Designing a nanobody against a Peronosporaceae protein

The target is a fungal-type protein kinase domain-containing protein from Peronosporaceae, possibly just one domain of it.

Target sequence: MESLQDIVVEGVTAFVEPPAKNYRYVIELKSSKMSIWIEDRTSKKQWFKGGMVKTDYVSSANAIADASERDYVKCFQDMLDCKLDDSNDVHRKLFPIQGGGVRLELGVAVRVLRATRLVTYTFDLDPVSVERLDILESKLRDQQEELEKLRGEVQDCGAPLLC

Starting nanobody, numbered sequentially rather than by an antibody scheme: QVQLVETGGGLVQPGGSLRLSCTASGFTFSYSFMNWVRQAPGKGLEWLSLIFGEGGYISYADSVKGRFTISRDNAKNTLYLQMNSLQPDDTAVYFCARGYRPYGSSNVRGLHHWGQGTQVTVSS

Structure prediction before any mutation:
């Protein structure tokens, strides 16, 4: 029986730098511990941080009043899914750190009275060792997902032999 | 060349305990998801547990929660499985295996490097 607070969210995102690169992400909350997994969809390099309790990512500087761990996961998903090229309040960055890991920064600019304040969440993700067979399997999965999407579009337009 | 070698199997009475070890080489152990999987006689493979990093991320199959404990020693490139309260249907060959993704490691389809296995027999 799964906990009512357990949640898994996933998607595809991009960052301002480097431009034109897409990343797959998965954020999991299980037994009140959060994990973040990120994959560069081109190189298939992966990074992971797990076992995070709320105090690992929330401080007095970035706390949201009365927010649950599940609320934070949904907030992080929104920041990852938001469009980059709008003049919106959301900021996200992914950059290398020592040892082959990456730092994920998610933030939002918030107006407090007449001032603007950036609320930031930072995650240091460790590198995950991947081999050629795992890379090929991940690429195959990406292609199968695209094929299934195209088959759905062909069936909707009544031309089933186009895929 | 990836090598995984399991030890610590044997015969134990119901209610007993065993500790399995898996020594790893040929890859960066601390950057790998490490798993235990078993195969009972005449049955398919059953994923049991995984661990990543210094032990901050751990997951168990429902069938072994509370009885089995996974751990690792990254300085010794060694994975452990402590098995308590063993019962006859825990009889199986136990394998350690290397995985790359946290989601999908709960089935055996993403596990491409396997040890040779160690036999555990629970019998009165």
């Amino acid at each position: 029986m799964e906990s009512l607070q357990d949640i898994v969210v996933e998607g595809v995102t991009a960052f301002v730098e480097p431009p034109a690169k897409n990343y797959r992400y998965v954020i999991e909350l299980k037994s009140s511990k959060m994990s973040i997994w990120i994959e560069d969809r081109t190189s298939k390099k992966q990074w992971f941080k797990g076992g995070m309790v709320k105090t690992d990512y929330v401080s007095s500087a970035n706390a949201i009043a009365d927010a649950s761990e599940r609320d934070y996961v949904k907030c992080f998903q929104d920041m990852l899914d938001c469009k980059l090229d709008d003049s919106n309040d959301v900021h996200r960055k992914l950059f290398p750190i020592q040892g082959g890991g990456v730092r994920l920064e998610l933030g939002v600019a918030v107006r407090v009275l007449r001032a603007t304040r950036l609320v930031t969440y930072t995650f240091d993700l460790d590198p995950v060792s991947v081999e050629r067979l795992d890379i090929l399997e991940s690429k195959l999965r990406d292609q199968q997902e695209e094929l299934e999407k195209l088959r759905g579009e062909v069936q909707d337009c009544g031309a089933p032999l186009l895929c | 060349q990836v090598q995984l070698v399991e030890t610590g199997g044997g015969l134990v009475q119901p209610g007993g305990s065993l500790r399995l070890s898996c020594t790893a080489s040929g890859f960066t152990f601390s950057y790998s998801f490490m798993n235990w999987v078993r195969q009972a006689p005449g049955k398919g493979l059953e994923w049991l547990s995984l661990i990543f990093g210094e032990g901050g991320y751990i997951s168990y199959a429902d069938s072994v929660k509370g009885r089995f404990t996974i751990s690792r020693d990254n300085a010794k490139n060694t994975l452990y499985l402590q098995m308590n309260s063993l019962q006859p249907d825990d009889t199986a060959v136990y394998f350690c295996a290397r995985g790359y993704r946290p989601y999908g490691s709960s089935n055996v389809r993403g596990l491409h490097h396997w040890g040779q296995g160690t036999q555990v027999t629970v019998s009165s």

Every structure and effect described here comes from computational prediction, and none is measured.

1. Is the variant with Y to W at position 57 and Y to V at position 103 a stronger binder than the starting design? Result: No, it is predicted to be far weaker. In the starting binder, Y57 of CDR2 hydrogen-bonds to target E28 and rests against S35, F48 and G50. Y103 of CDR3 touches target V26 and E28 and hydrogen-bonds to S35. The variant has no reliable placement, so we cannot tell which tyrosine is missed more.

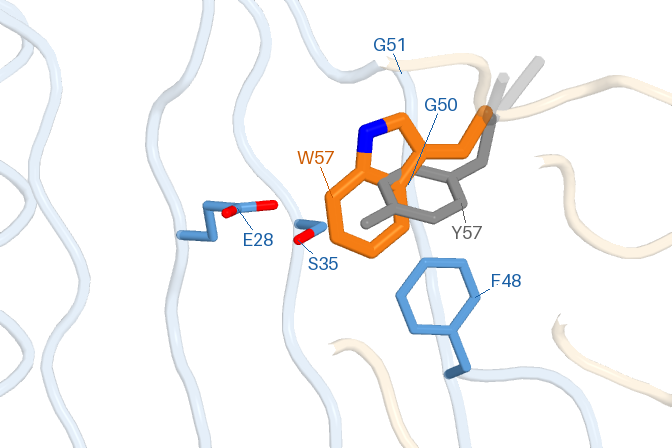
Y to W at position 57 near target E28, S35 and F48, with the old side chain gray, the new one orange and target residues blue. The close-ups each come from a single predicted structure, whose polar contacts are dashed; the text counts only contacts that most of the models share.

2. Would Y to M at position 57 and H to N at position 112 make binding worse or better? Result: Much worse, by prediction. Besides Y57, this round replaces the binder's H112, a CDR3 residue that lies against target L133 and hydrogen-bonds to helix residues D134 and E137. Two separate patches are disturbed, and no convincing complex emerges.

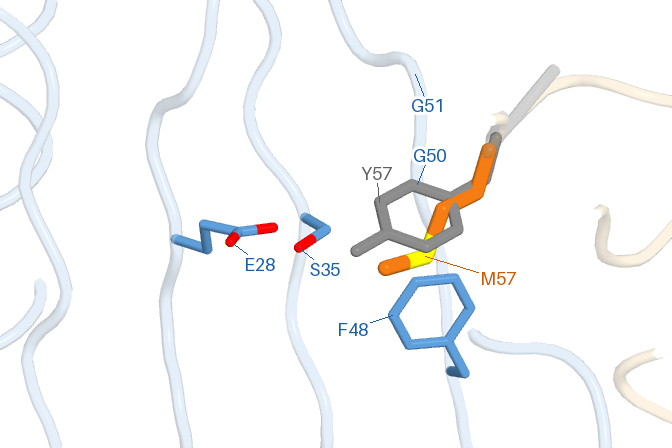
Y to M at position 57, laid onto the earlier pose, near target E28, S35 and F48.

3. What should we expect from G to K at position 110 and H to E at position 112? Result: Binding is likely severely impaired. Binder G110 only grazes target D134, while H112 bonds to both D134 and E137. Glutamate could be repelled by those acids, although the variant's placement is too uncertain to show it.

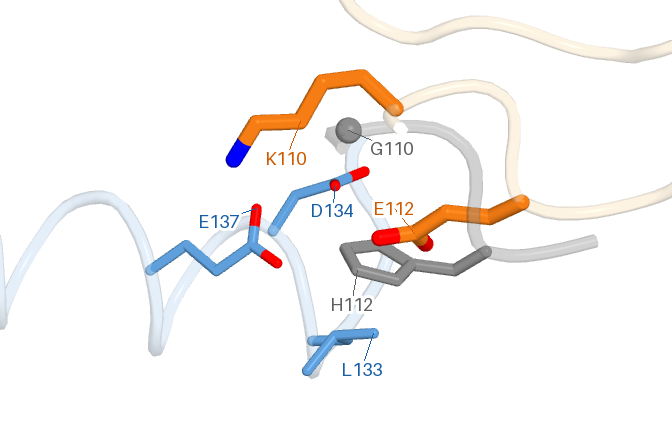
G to K at position 110 and H to E at position 112, with target L133, D134 and E137.

4. Do Y to M at position 57 and P to I at position 102 give a stronger binder? Result: No, a far weaker one is predicted. P102 in CDR3 sits against target W37 and F48, so both replaced residues normally touch F48. Losing proline may also loosen the loop, but there is no dependable structure to check.

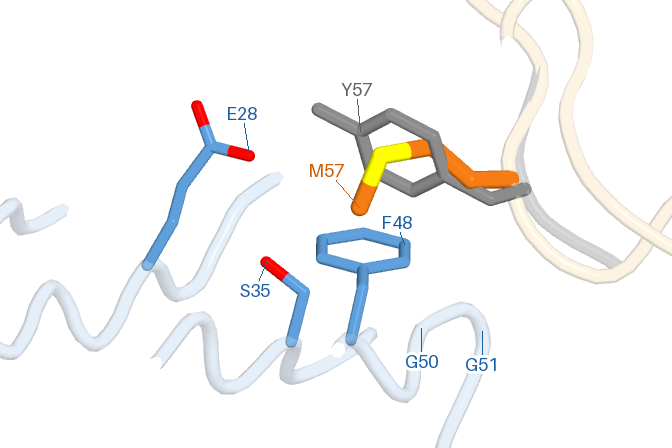
Y to M at position 57, overlaid on the earlier pose, beside target S35, F48 and G50.

5. Would F to E at position 33 and Y to F at position 57 hurt binding or help it? Result: They are expected to hurt greatly. F33 in CDR1 covers target F48 and V128, a hydrophobic patch that probably suits a charge poorly. Binder position 57 loses only a hydroxyl, but that is the group that bonds to target E28. The variant cannot be placed with confidence, and either change could be responsible.

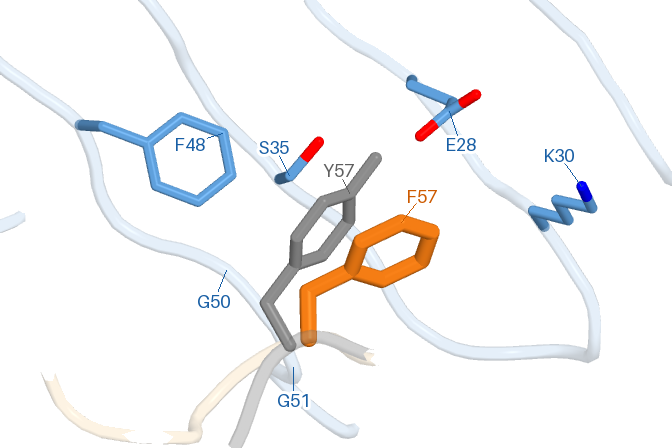
Y to F at position 57, laid onto the earlier pose, near target E28, K30 and F48.

6. How should R to Y at position 101 and G to P at position 104 compare with the starting design? Result: Binding is likely improved. Binder R101 touches target W37 but lies near the similarly charged R141. Tyrosine removes that charge and spreads across target V26, W37 and F48. Neither glycine nor proline makes a lasting contact here, though proline may stiffen CDR3. The gain comes even as binder Y103 releases target E28 and S35, and binder H113 leaves target E131. This variant becomes the current lead.

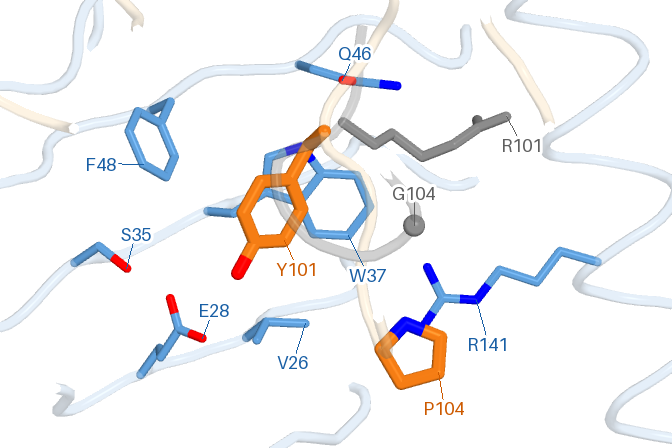
R to Y at position 101 and G to P at position 104, with target V26, W37, F48 and R141.

7. Is the variant with Y to S at position 31 and Y to L at position 57 stronger than the current lead? Result: No, its modelled binding is far weaker. Y31 in CDR1 lies along target P127, V128 and S129 and hydrogen-bonds to the backbones of G99 and S129. Serine is probably too short to cover that stretch, and leucine lacks the ring and hydroxyl of binder Y57. No trustworthy pose remains.

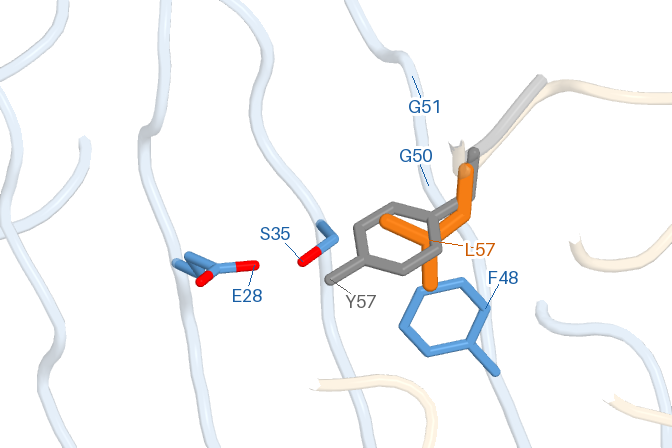
Y to L at position 57, superimposed on the earlier pose, near target E28, F48 and G50.

8. Would R to D at position 98 and H to T at position 112 make binding worse or better? Result: Worse, in the prediction. R98 in CDR3 forms a salt bridge with target E131 and a hydrogen bond with S129. Aspartate loses both and sits near target D134, where repulsion is plausible. Binder T112 keeps a bond to target D134 but leaves L133. The nanobody shifts, and new contacts through its V2, T28 and Y100 apparently do not compensate.

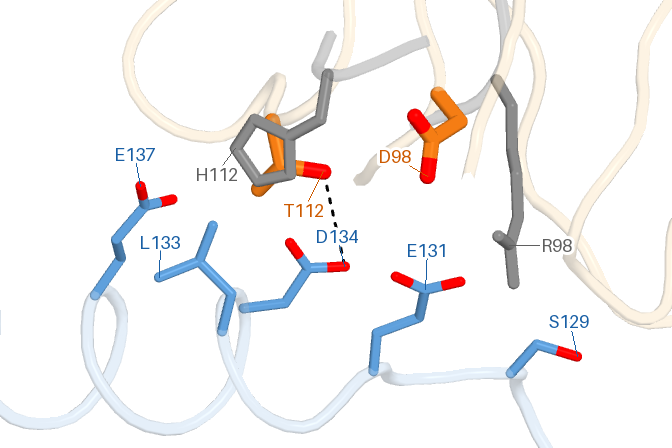
R to D at position 98 and H to T at position 112, with target S129, E131 and D134.

9. What is the expected outcome of G to D at position 56 and Y to R at position 101? Result: Binding is likely comparable to the current lead, which stays. In CDR2, D56 keeps glycine's backbone hydrogen bond with target G51 but approaches the acidic D126. Binder R101 trades tyrosine's packing for a salt bridge with target E137. Gains and losses may cancel.

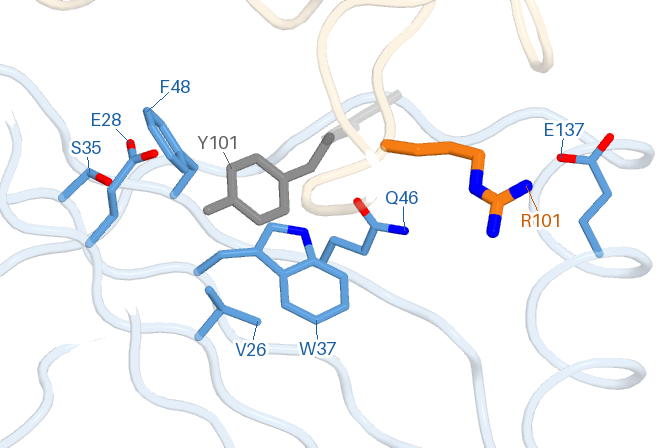
Y to R at position 101, with target V26, W37, F48 and E137.

10. Do Y to R at position 31 and F to Q at position 33 strengthen binding? Result: No, it is predicted to weaken sharply. Binder R31 touches only target S129, and binder Q33 holds on to nothing consistently. The pose moves: binder F52 leaves target V128, and binder Y57 leaves target E28 and S35. Although binder T28 picks up target E131, the CDR1 rings appear to help seat CDR2.

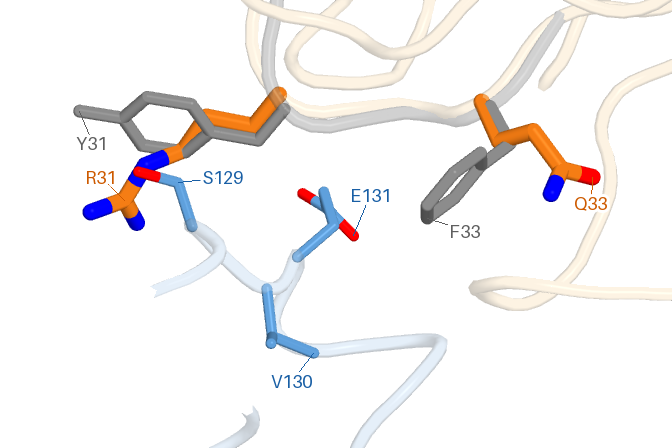
Y to R at position 31 and F to Q at position 33, with the old binder laid onto the new pose, near target S129, V130 and E131.

11. Would Y to M at position 101 and R to Q at position 109 leave binding worse or better? Result: Neither, as modelled, and the current lead stays. Binder M101 rests on target R141 instead of V26, W37 and F48, while binder position 109 loses only a glancing contact with target E137. Elsewhere, binder R98 gains a salt bridge with target D134, and binder H113 returns to target E131. Position 101 again looks tolerant.

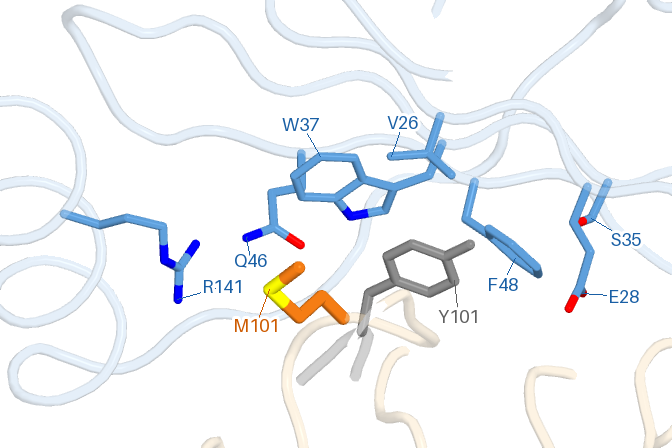
Y to M at position 101, with target V26, W37, F48 and R141.

12. What should follow from F to K at position 52 and R to S at position 109? Result: Binding is likely greatly impaired. F52 in CDR2 shares the target's F48 and V128 patch with binder F33. The variant finds no reliable pose, but because binder R109 hardly engages the target, putting lysine on that hydrophobic patch is the likelier cause.

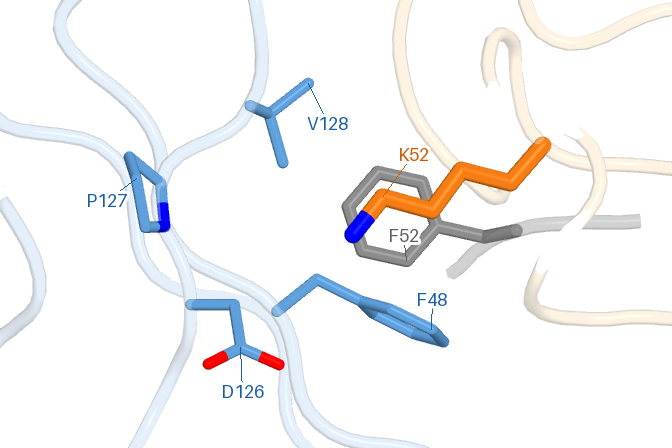
F to K at position 52, with target F48, D126, P127 and V128.

13. Is the variant with Y to N at position 57 and Y to M at position 101 a stronger binder? Result: No, it is computed to be much weaker. Binder N57 still touches target F48 and bonds to the G50 backbone, but no longer reaches E28 or S35. Binder M101 touches only target W37. Since that methionine is tolerated in round 11, suspicion falls on losing Y57.

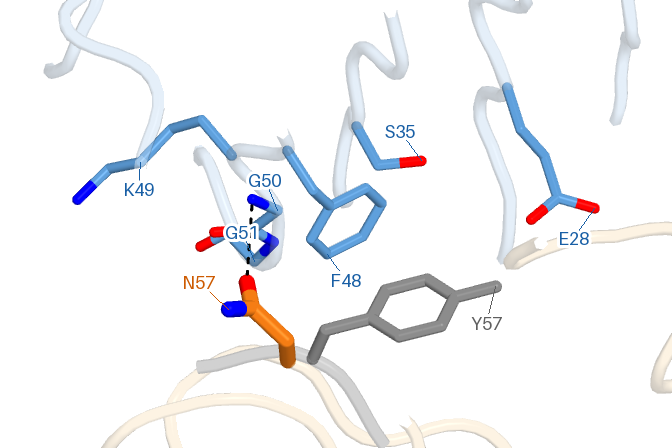
Y to N at position 57, with target E28, S35, F48 and G50.

14. Would G to R at position 110 and H to Q at position 112 make binding worse or better? Result: Better, by prediction. Where glycine makes no lasting contact, binder R110 forms a salt bridge with target E137. Binder Q112 touches target E131 instead of L133 and D134. Along the loop, Y103 gains target W37, and binder P104 gains target V8 and V26. A positive charge plausibly suits this acidic helix, and in round 3 the accompanying glutamate may have masked any benefit of lysine. Both changes enter the current lead.

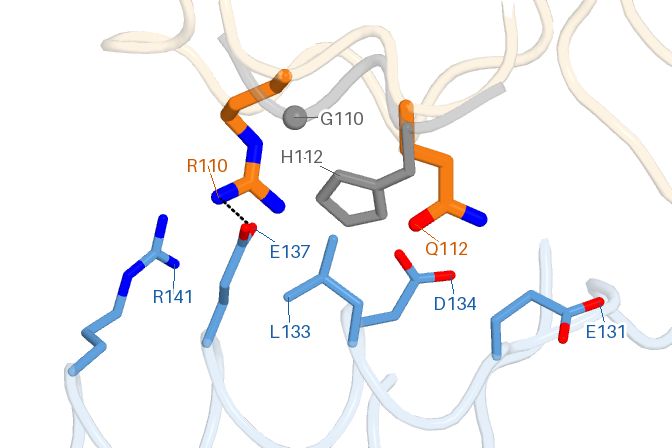
G to R at position 110 and H to Q at position 112, with target E131, D134 and E137.

15. What do we expect from R to N at position 98 and Y to S at position 100? Result: Binding is likely improved over the current lead. Binder N98 gives up arginine's bonds to target S129 and E131, and binder S100 merely brushes target D134, where tyrosine packs. Those losses do not explain the gain. Perhaps smaller residues let CDR3 settle differently: its Y103 leaves target E10 and V26 and bonds to R141, while its P104 reaches target E28. Binder F52 also gains target D126. Both changes are kept.

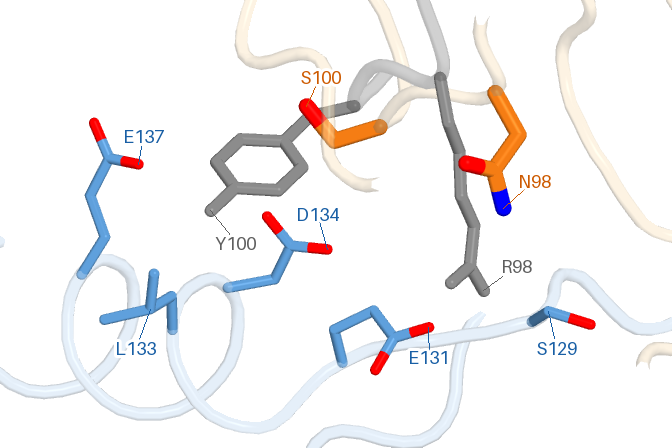
R to N at position 98 and Y to S at position 100, with target S129, E131 and D134.

16. Do G to V at position 56 and Y to F at position 103 give a stronger binder? Result: No, predicted binding is far weaker. Binder V56 loses the backbone bond to target G51, perhaps because valine restricts the turn. Binder F103 lacks the hydroxyl for bonding to target R141 and moves from W37 and R141 to V26. The binder's P104 and H113 also lose their links to target E28 and E131, respectively, although binder Y57 regains its bond to E28. Neither change can be blamed alone.

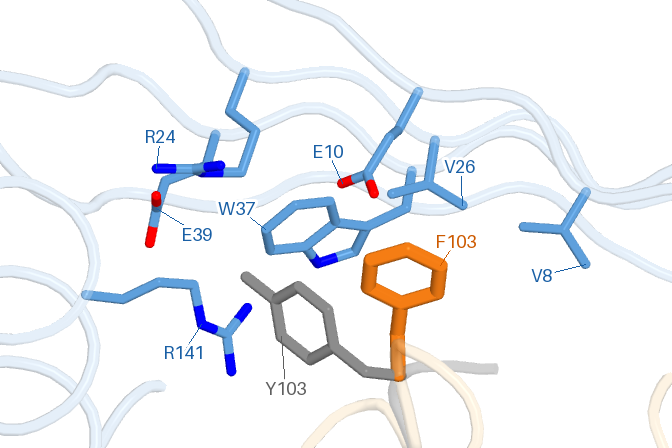
Y to F at position 103, with target V26, W37 and R141.

The best design comes from round 15 and is predicted to bind far better than the start. It carries N98, S100, Y101, P104, R110 and Q112, all in CDR3.

Final sequence: QVQLVETGGGLVQPGGSLRLSCTASGFTFSYSFMNWVRQAPGKGLEWLSLIFGEGGYISYADSVKGRFTISRDNAKNTLYLQMNSLQPDDTAVYFCANGSYPYPSSNVRRLQHWGQGTQVTVSS

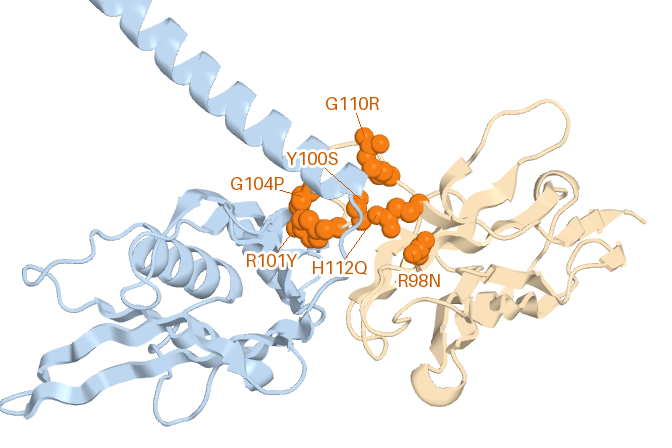
The final complex, with the target pale blue, the binder pale orange and side chains that differ from the start as orange spheres.

So what does this target want from a binder? Changes come in pairs throughout, so lessons about single positions are inferences. The predictions favor keeping the aromatic residues of CDR1 and CDR2: Y31 along target P127 to S129, F33 and F52 over target F48 and V128, and Y57 against target S35, F48 and G50. Every variant replacing one of them fares far worse, even with another aromatic at position 57. They also favor keeping the backbone bond from binder position 56 to target G51.

CDR3 has more room for change. The predictions favor Y103 against target W37 and R141, P104 against target V8, V26 and E28, and small polar residues at positions 98 and 100 together. Binder position 101 accepts tyrosine, arginine or methionine. Facing the target's acidic E131, D134 and E137, the favored binder pair is a positive R110 with a neutral, polar Q112. The predictions argue against adding acids opposite that stretch, or any charge over the target's F48 and V128 patch.